The target was the TATA-box-binding protein of a Thermoplasmatales archaeon: MVDIELENVVVSAHLLEEVNLKEISQAIPDSKYDPDEFPGVSMLLDYPRVAVIILTSGKVVCTGAKSLEEAKDAIGILIKRLKEHGFKVNESPKINVQNVVASANLGKEIDFEKVKKNVGEKVEYIPEEFPGLIYKHPNTTVLLFKSGKIVCTGGISEKEVKESIEKVVMEIS

The starting binder was a 112-residue nanobody: EVQLVESGGGLVQAGGSLRLSCVASGILIMFHTMAWYRQPPGNERDWVATIIQRVTDYADSVKGRFTVSRDNAKNTLYLQMNSLEPEDTATYYCWDWDAKIWGQGTLVTVSS

Backbone model:
Amino acid sequence: MVDIELENVVVSAHLLEEVNLKEISQAIPDSKYDPDEFPGVSMLLDYPRVAVIILTSGKVVCTGAKSLEEAKDAIGILIKRLKEHGFKVNESPKINVQNVVASANLGKEIDFEKVKKNVGEKVEYIPEEFPGLIYKHPNTTVLLFKSGKIVCTGGISEKEVKESIEKVVMEIS
Amino acid sequence: EVQLVESGGGLVQAGGSLRLSCVASGILIMFHTMAWYRQPPGNERDWVATIIQRVTDYADSVKGRFTVSRDNAKNTLYLQMNSLEPEDTATYYCWDWDAKIWGQGTLVTVSS
Repeated sequence: MVDIELENVVVSAHLLEEVNLKEISQAIPDSKYDPDEFPGVSMLLDYPRVAVIILTSGKVVCTGAKSLEEAKDAIGILIKRLKEHGFKVNESPKINVQNVVASANLGKEIDFEKVKKNVGEKVEYIPEEFPGLIYKHPNTTVLLFKSGKIVCTGGISEKEVKESIEKVVMEIS
Repeated sequence: EVQLVESGGGLVQAGGSLRLSCVASGILIMFHTMAWYRQPPGNERDWVATIIQRVTDYADSVKGRFTVSRDNAKNTLYLQMNSLEPEDTATYYCWDWDAKIWGQGTLVTVSS
């Protein structure tokens, strides 16, 4: 049994109608808006510690949470802050999971040749592009590193990414 | 070496369509914040579209005509451009905000 850690849960929500990003950035202290670099208002929240991006469509993206619950808490804080500054906010948004990232460590090196023998067509290894093996799954991508580190990304639930890692660990042992 | 390479530009008549590709090498772009920009001849670079994870956002001038998407298995960002107008003539660049790199650009010319 490998220990699996959640690294990142990214969510989105449609909190506002079409917005003027300059107006948002002027109203909220510690936000950043440089449209030449990035056409969105960015800000950091501290508790939970996450980054938030507000887009012209009124959609927001929240990244850096360690769980879905943390991500939901952050959206709630953002709603309250936007209301306090006079913006009309959807107070009951649908929260969409955009990505879940988890990691594990086998505690031993991964033999890429043995893995290729065992799972063949399920892996790609192009070291000129990426130093790890890319293990193909239907809904997730699992990255294997020679150090024994494993990273799973692209999932939409904590269960899905944990199951993907567990399955890959069984298939490469 | 890390780089982004755009392709798919060319000459097209007004009302036509093109699909641009931006292929990354030396990095994985899956889930990076990425954008398309364009630079009309003799003008400054303008924002066209952004993708953050699976969330997209568009400049008013292209909304409803252009679609940004990403294929993580191919490590490629796309811009589908429909109902092209002469005003869409520009060099199109992909931008990876996380990696802080630009592609070399691909020229799109829309004729009357």

The site lay across the target's strands and adjoining loops. The binder's CDR2 covered target V10, I53, L55, V61 and Q98, CDR1 reached T141, L143 and T153, and CDR3 met E37 and F38. Numbering is sequential along each chain, not by an antibody scheme. All structures and outcomes here were computed, and none was checked by experiment. Each round was compared with the baseline, the best design up to that point.

## Round 1: binder position 57

D57→E lengthened a CDR2 residue that lay against target L55 and hydrogen-bonded to T56, including its backbone. The swap was expected to lower affinity and was dropped. No reliable pose emerged. Since the charge was conserved, the extra methylene may have carried the carboxylate past its partners.

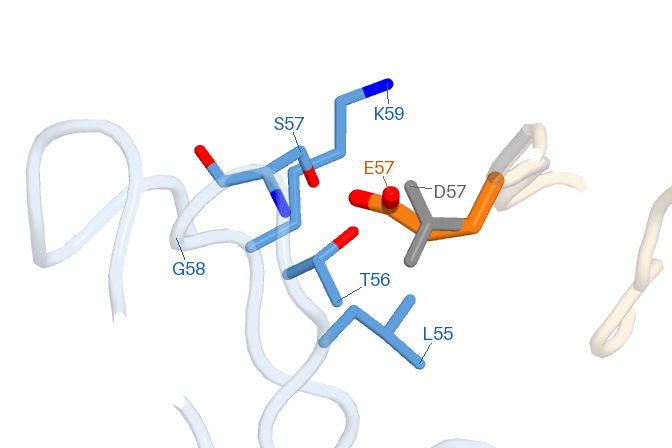
D57→E laid onto the baseline pose near target L55, T56 and S57, with the old side chain gray, the new one orange and target residues blue. Here and below, any dashes link polar atoms that lie close in one sampled model; the discussion ignores those that don't recur across predictions.

## Round 2: binder position 53

Q53→Y replaced a CDR2 glutamine resting on target V10, Q98 and N99. The variant was predicted to associate more readily and became the baseline. Tyrosine lay on V10 and N99, and binder L28 gained contact with target I134. A flat ring probably covered this partly nonpolar surface better than a flexible amide.

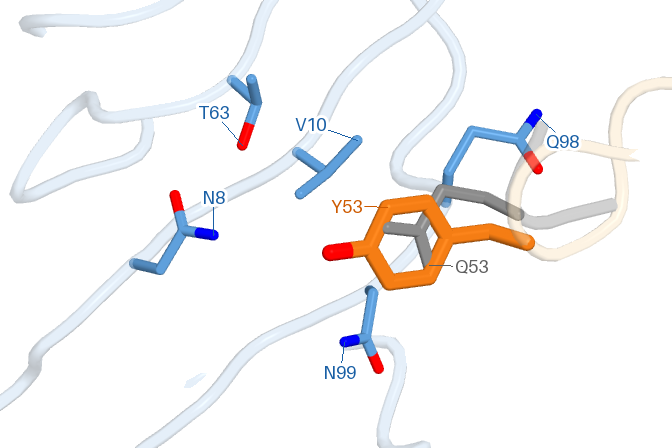
Q53→Y beside target V10, Q98 and N99.

## Round 3: binder position 97

W97→R exchanged a CDR3 tryptophan that leaned on target E37 and F38. The modelled complex was tighter, and the swap was kept. Arginine still met F38 and added a hydrogen bond to S42, although binder L28 left target I134 and binder W95 lost a bond to the E37 backbone. A long side chain with a polar tip may suit this mixed surface.

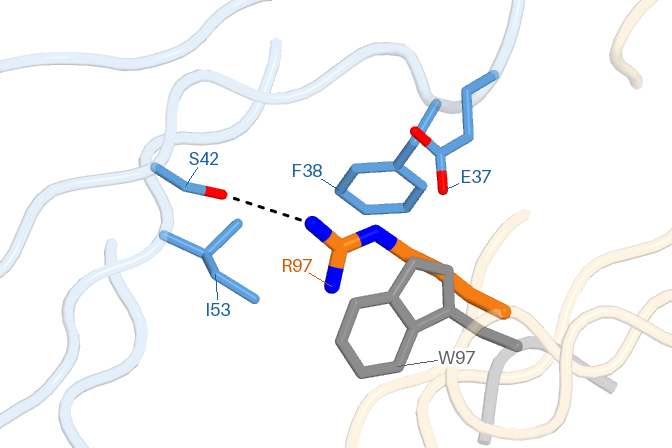
W97→R among target E37, F38 and S42.

## Round 4: binder positions 33 and 54

In T33→R + R54→S, the CDR1 threonine had touched target F38, while the CDR2 arginine had bonded to the backbones of target Q98 and G154. The binder was predicted to bind far worse, and both swaps were discarded. R33 stayed on F38, and S54 still bonded to Q98 but not G154. Binder R97 traded target S42 for a salt bridge with E37. Losing the reach of R54 was a plausible cause, though neither swap was isolated.

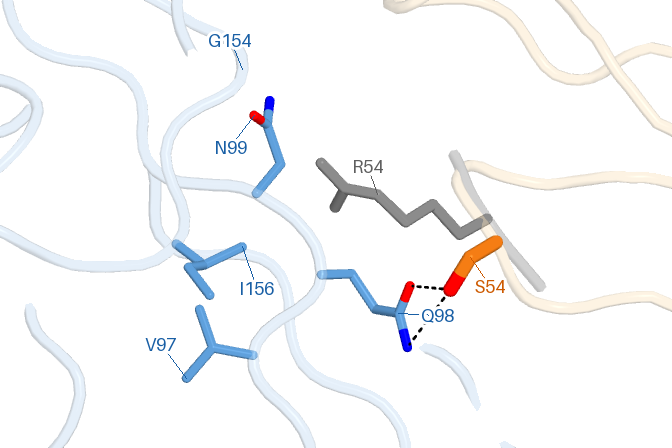
R54→S near target Q98, N99 and G154.

## Round 5: binder position 56

T56→E altered a CDR2 residue whose backbone bonded to target K59. The binder's computed hold was essentially unchanged, so the baseline stood. Glutamate only grazed K59 and formed no salt bridge, suggesting that this side chain mattered little.

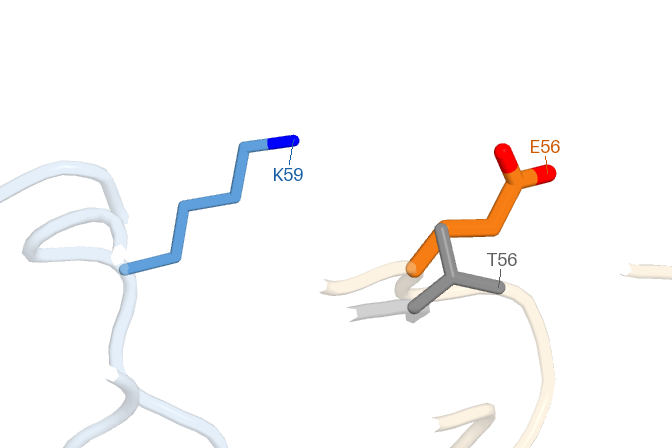
T56→E next to target K59.

## Round 6: binder positions 30, 33 and 95

M30→Q + T33→V + W95→N changed two CDR1 residues, lying on target T153 and F38 respectively, and a CDR3 tryptophan that brushed E37. The set was expected to reduce affinity and was not retained. V33 kept F38, but Q30 only skimmed T141 and T153, N95 made no lasting contact, and binder K100 lost its salt bridge to E37. Thinner packing may have been responsible, but no single swap could be blamed.

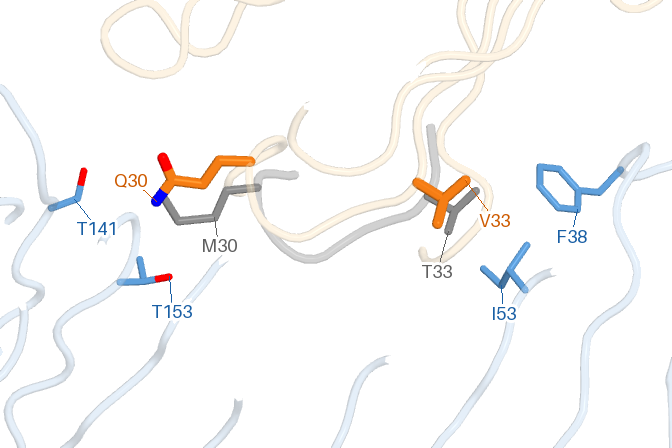
T33→V and M30→Q with target F38, T141 and T153.

## Round 7: binder position 53

Y53→W enlarged the ring that by then sat on target V10, Q98 and N99. This variant was predicted to associate about as readily as the baseline, and tyrosine stayed. Tryptophan touched the same residues, so either aromatic ring appeared sufficient.

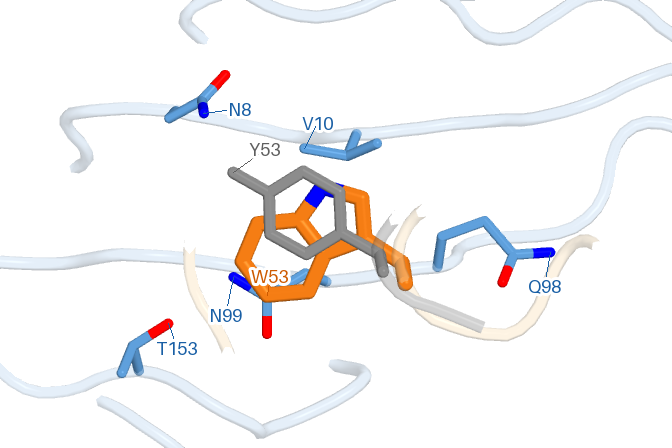
Y53→W against target V10, Q98 and N99.

## Round 8: binder position 57

D57→E was applied to the current baseline, where the aspartate touched target L55 and T56 and bonded to the latter. The predicted complex was much weaker, and the swap was rejected. Again there was no dependable pose, consistent with a strict limit on side-chain length.

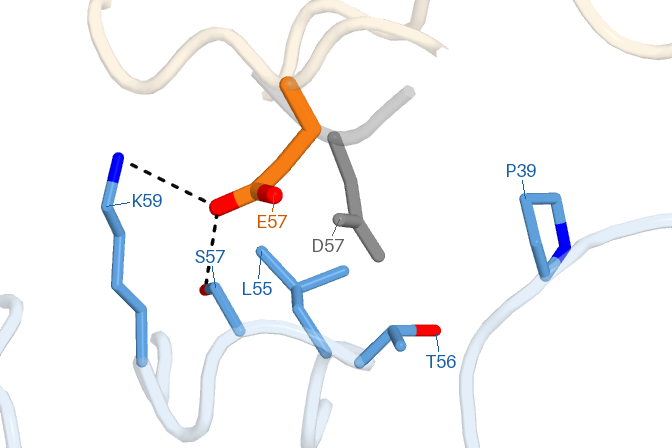
D57→E beside target L55, T56 and S57.

## Round 9: binder positions 57 and 97

D57→R + R97→Y replaced both the aspartate bonded to target T56 and the arginine contacting F38 and S42. The binder was expected to bind much more poorly, and the pair was set aside. It could not be placed with confidence. Arginine cannot accept hydrogen bonds as aspartate does, which might have been enough, but the effect of Y97 remained unknown.

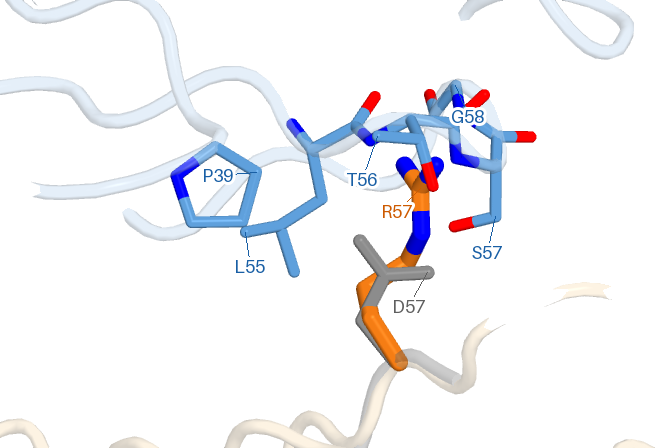
D57→R laid onto the baseline pose near target L55, T56 and S57.

## Round 10: binder position 57

D57→Y put a ring in place of the carboxylate beside target L55 and T56. The modelled hold loosened sharply, and aspartate was retained. No credible pose was found. Every replacement tried here was larger than aspartate, so the loop probably required a short hydrogen-bond acceptor.

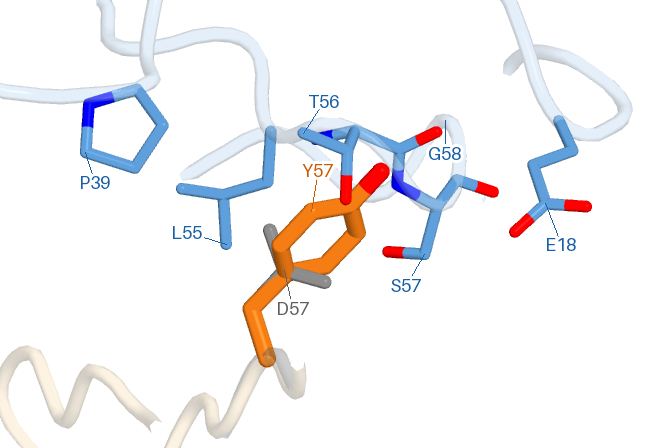
D57→Y laid onto the baseline pose near target P39, L55 and T56.

## Round 11: binder positions 53 and 54

Y53→D + R54→G removed the ring on target V10, Q98 and N99 and the side chain reaching G154. The pair was expected to lower affinity greatly and was abandoned. D53 bonded to N99 but left V10 and Q98, G54 scarcely met Q98, and binder V55 lost target K59. Reduced packing and lost backbone bonds may both have contributed.

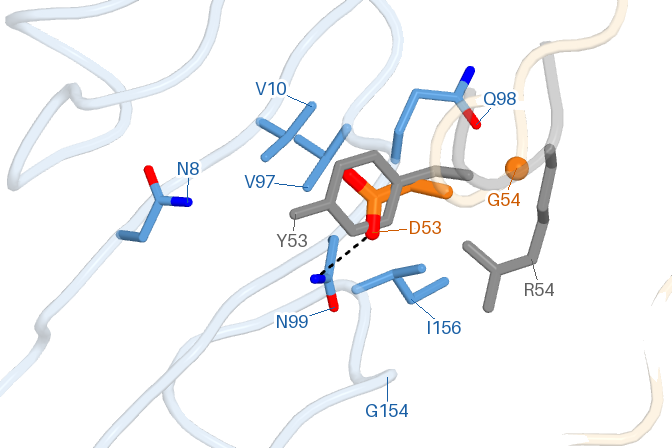
Y53→D and R54→G near target V10, Q98, N99 and G154.

## Round 12: binder positions 31 and 56

F31→N + T56→E combined swaps at a CDR1 phenylalanine resting on target T153 and the threonine whose backbone bonded to K59. The variant was predicted to associate more readily, and both were carried forward. N31 hydrogen-bonded to T153, E56 again only grazed K59, and binder L28 regained target I134. Because T56→E alone had been neutral, the gain probably came from asparagine, a natural partner for a threonine hydroxyl.

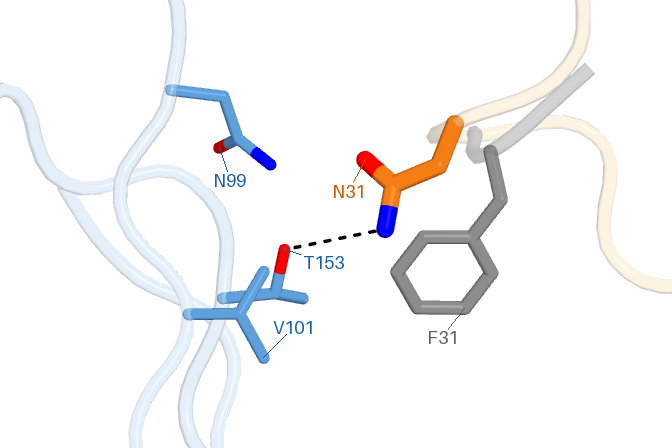
F31→N beside target N99, V101 and T153.

## Round 13: binder position 97

R97→I shortened the residue that lay on target F38 and bonded to S42. The computed complex was far weaker, so arginine stayed. Isoleucine kept F38 but could not bond to S42, binder T33 lost F38, and binder L28 shifted from target I134 to L143. A short, branched, nonpolar side chain seemed a poor fit here.

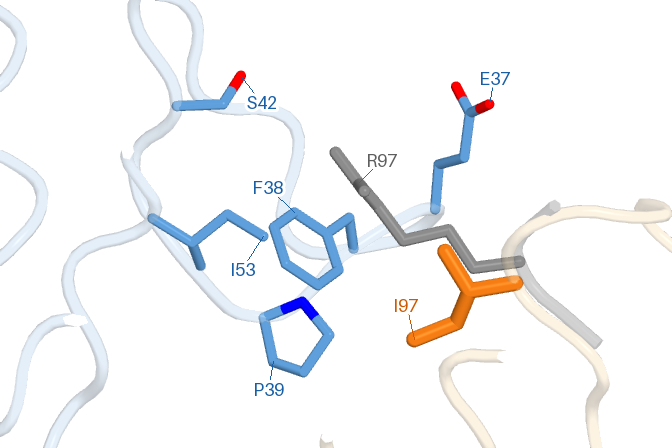
R97→I among target E37, F38 and S42.

## Round 14: binder positions 30, 32 and 100

In M30→L + H32→D + K100→G, the methionine had touched target T141 and L143, the CDR1 histidine had no stable contact, and the CDR3 lysine had formed a salt bridge with E37. The binder was predicted to bind better, and this became the baseline. L30 settled on T153, while D32 and G100 made no steady contact. Binder N31 added a bond to target N99, and binder R97 lost its bond to S42. CDR1 may have seated better, but the contacts did not clearly explain the gain or single out a swap.

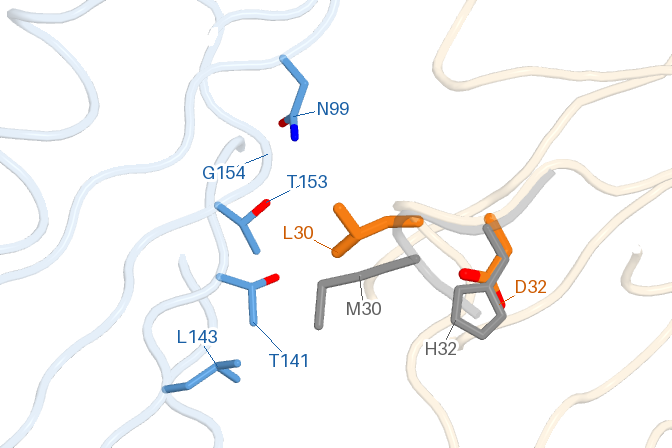
M30→L and H32→D near target N99, T141, L143 and T153.

## Round 15: binder positions 28, 55 and 95

L28→H + V55→F + W95→K changed a CDR1 leucine on target L143, a CDR2 valine against K59, V61 and Q98, and the tryptophan then on E37 and F38. The predicted hold loosened greatly, and none was kept. The pose was too uncertain to read. Crowding at position 55 or lost nonpolar packing at the other two could have been responsible.

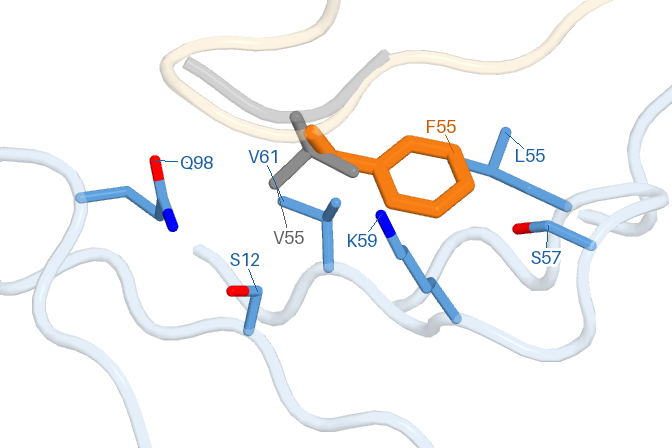
V55→F laid onto the baseline pose near target K59, V61 and Q98.

## The resulting design

The best design came from round 14 and carried M30→L + F31→N + H32→D + Q53→Y + T56→E + W97→R + K100→G. It had a confidently modelled interface and was predicted to bind far better than the start.

Its sequence was: EVQLVESGGGLVQAGGSLRLSCVASGILILNDTMAWYRQPPGNERDWVATIIYRVEDYADSVKGRFTVSRDNAKNTLYLQMNSLEPEDTATYYCWDRDAGIWGQGTLVTVSS

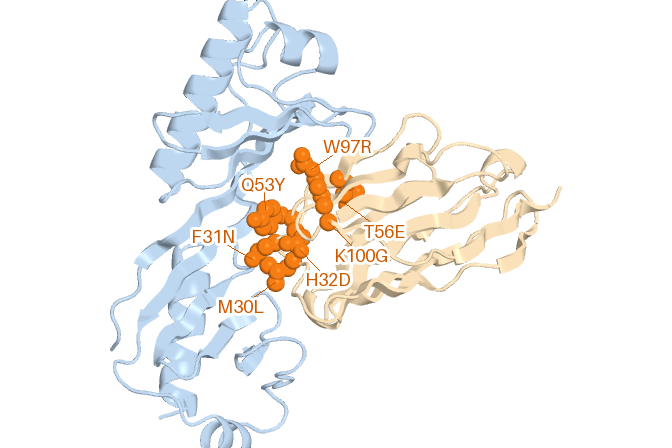
The final complex, with the target pale blue, the binder pale orange and side chains that differ from the start as orange spheres.

The predictions favored an interface centred on CDR2: aspartate at binder position 57 for the target's T56 loop, tyrosine or tryptophan at 53 over V10 and N99, and nonpolar I52 and V55 around target V61. Arginine at 54 also appeared valuable for reaching the Q98 and G154 backbones, although it was never changed alone. On the flanks, they favored asparagine at 31 for target T153 and N99, and arginine at 97 against F38, even though its bond to S42 did not persist. Position 56 accepted threonine or glutamate, and the salt bridge from position 100 was dispensable in the final combination. The choices to avoid were larger residues at 57, isoleucine at 97 and, less certainly, combinations that shortened R54 or replaced W95 with a polar side chain.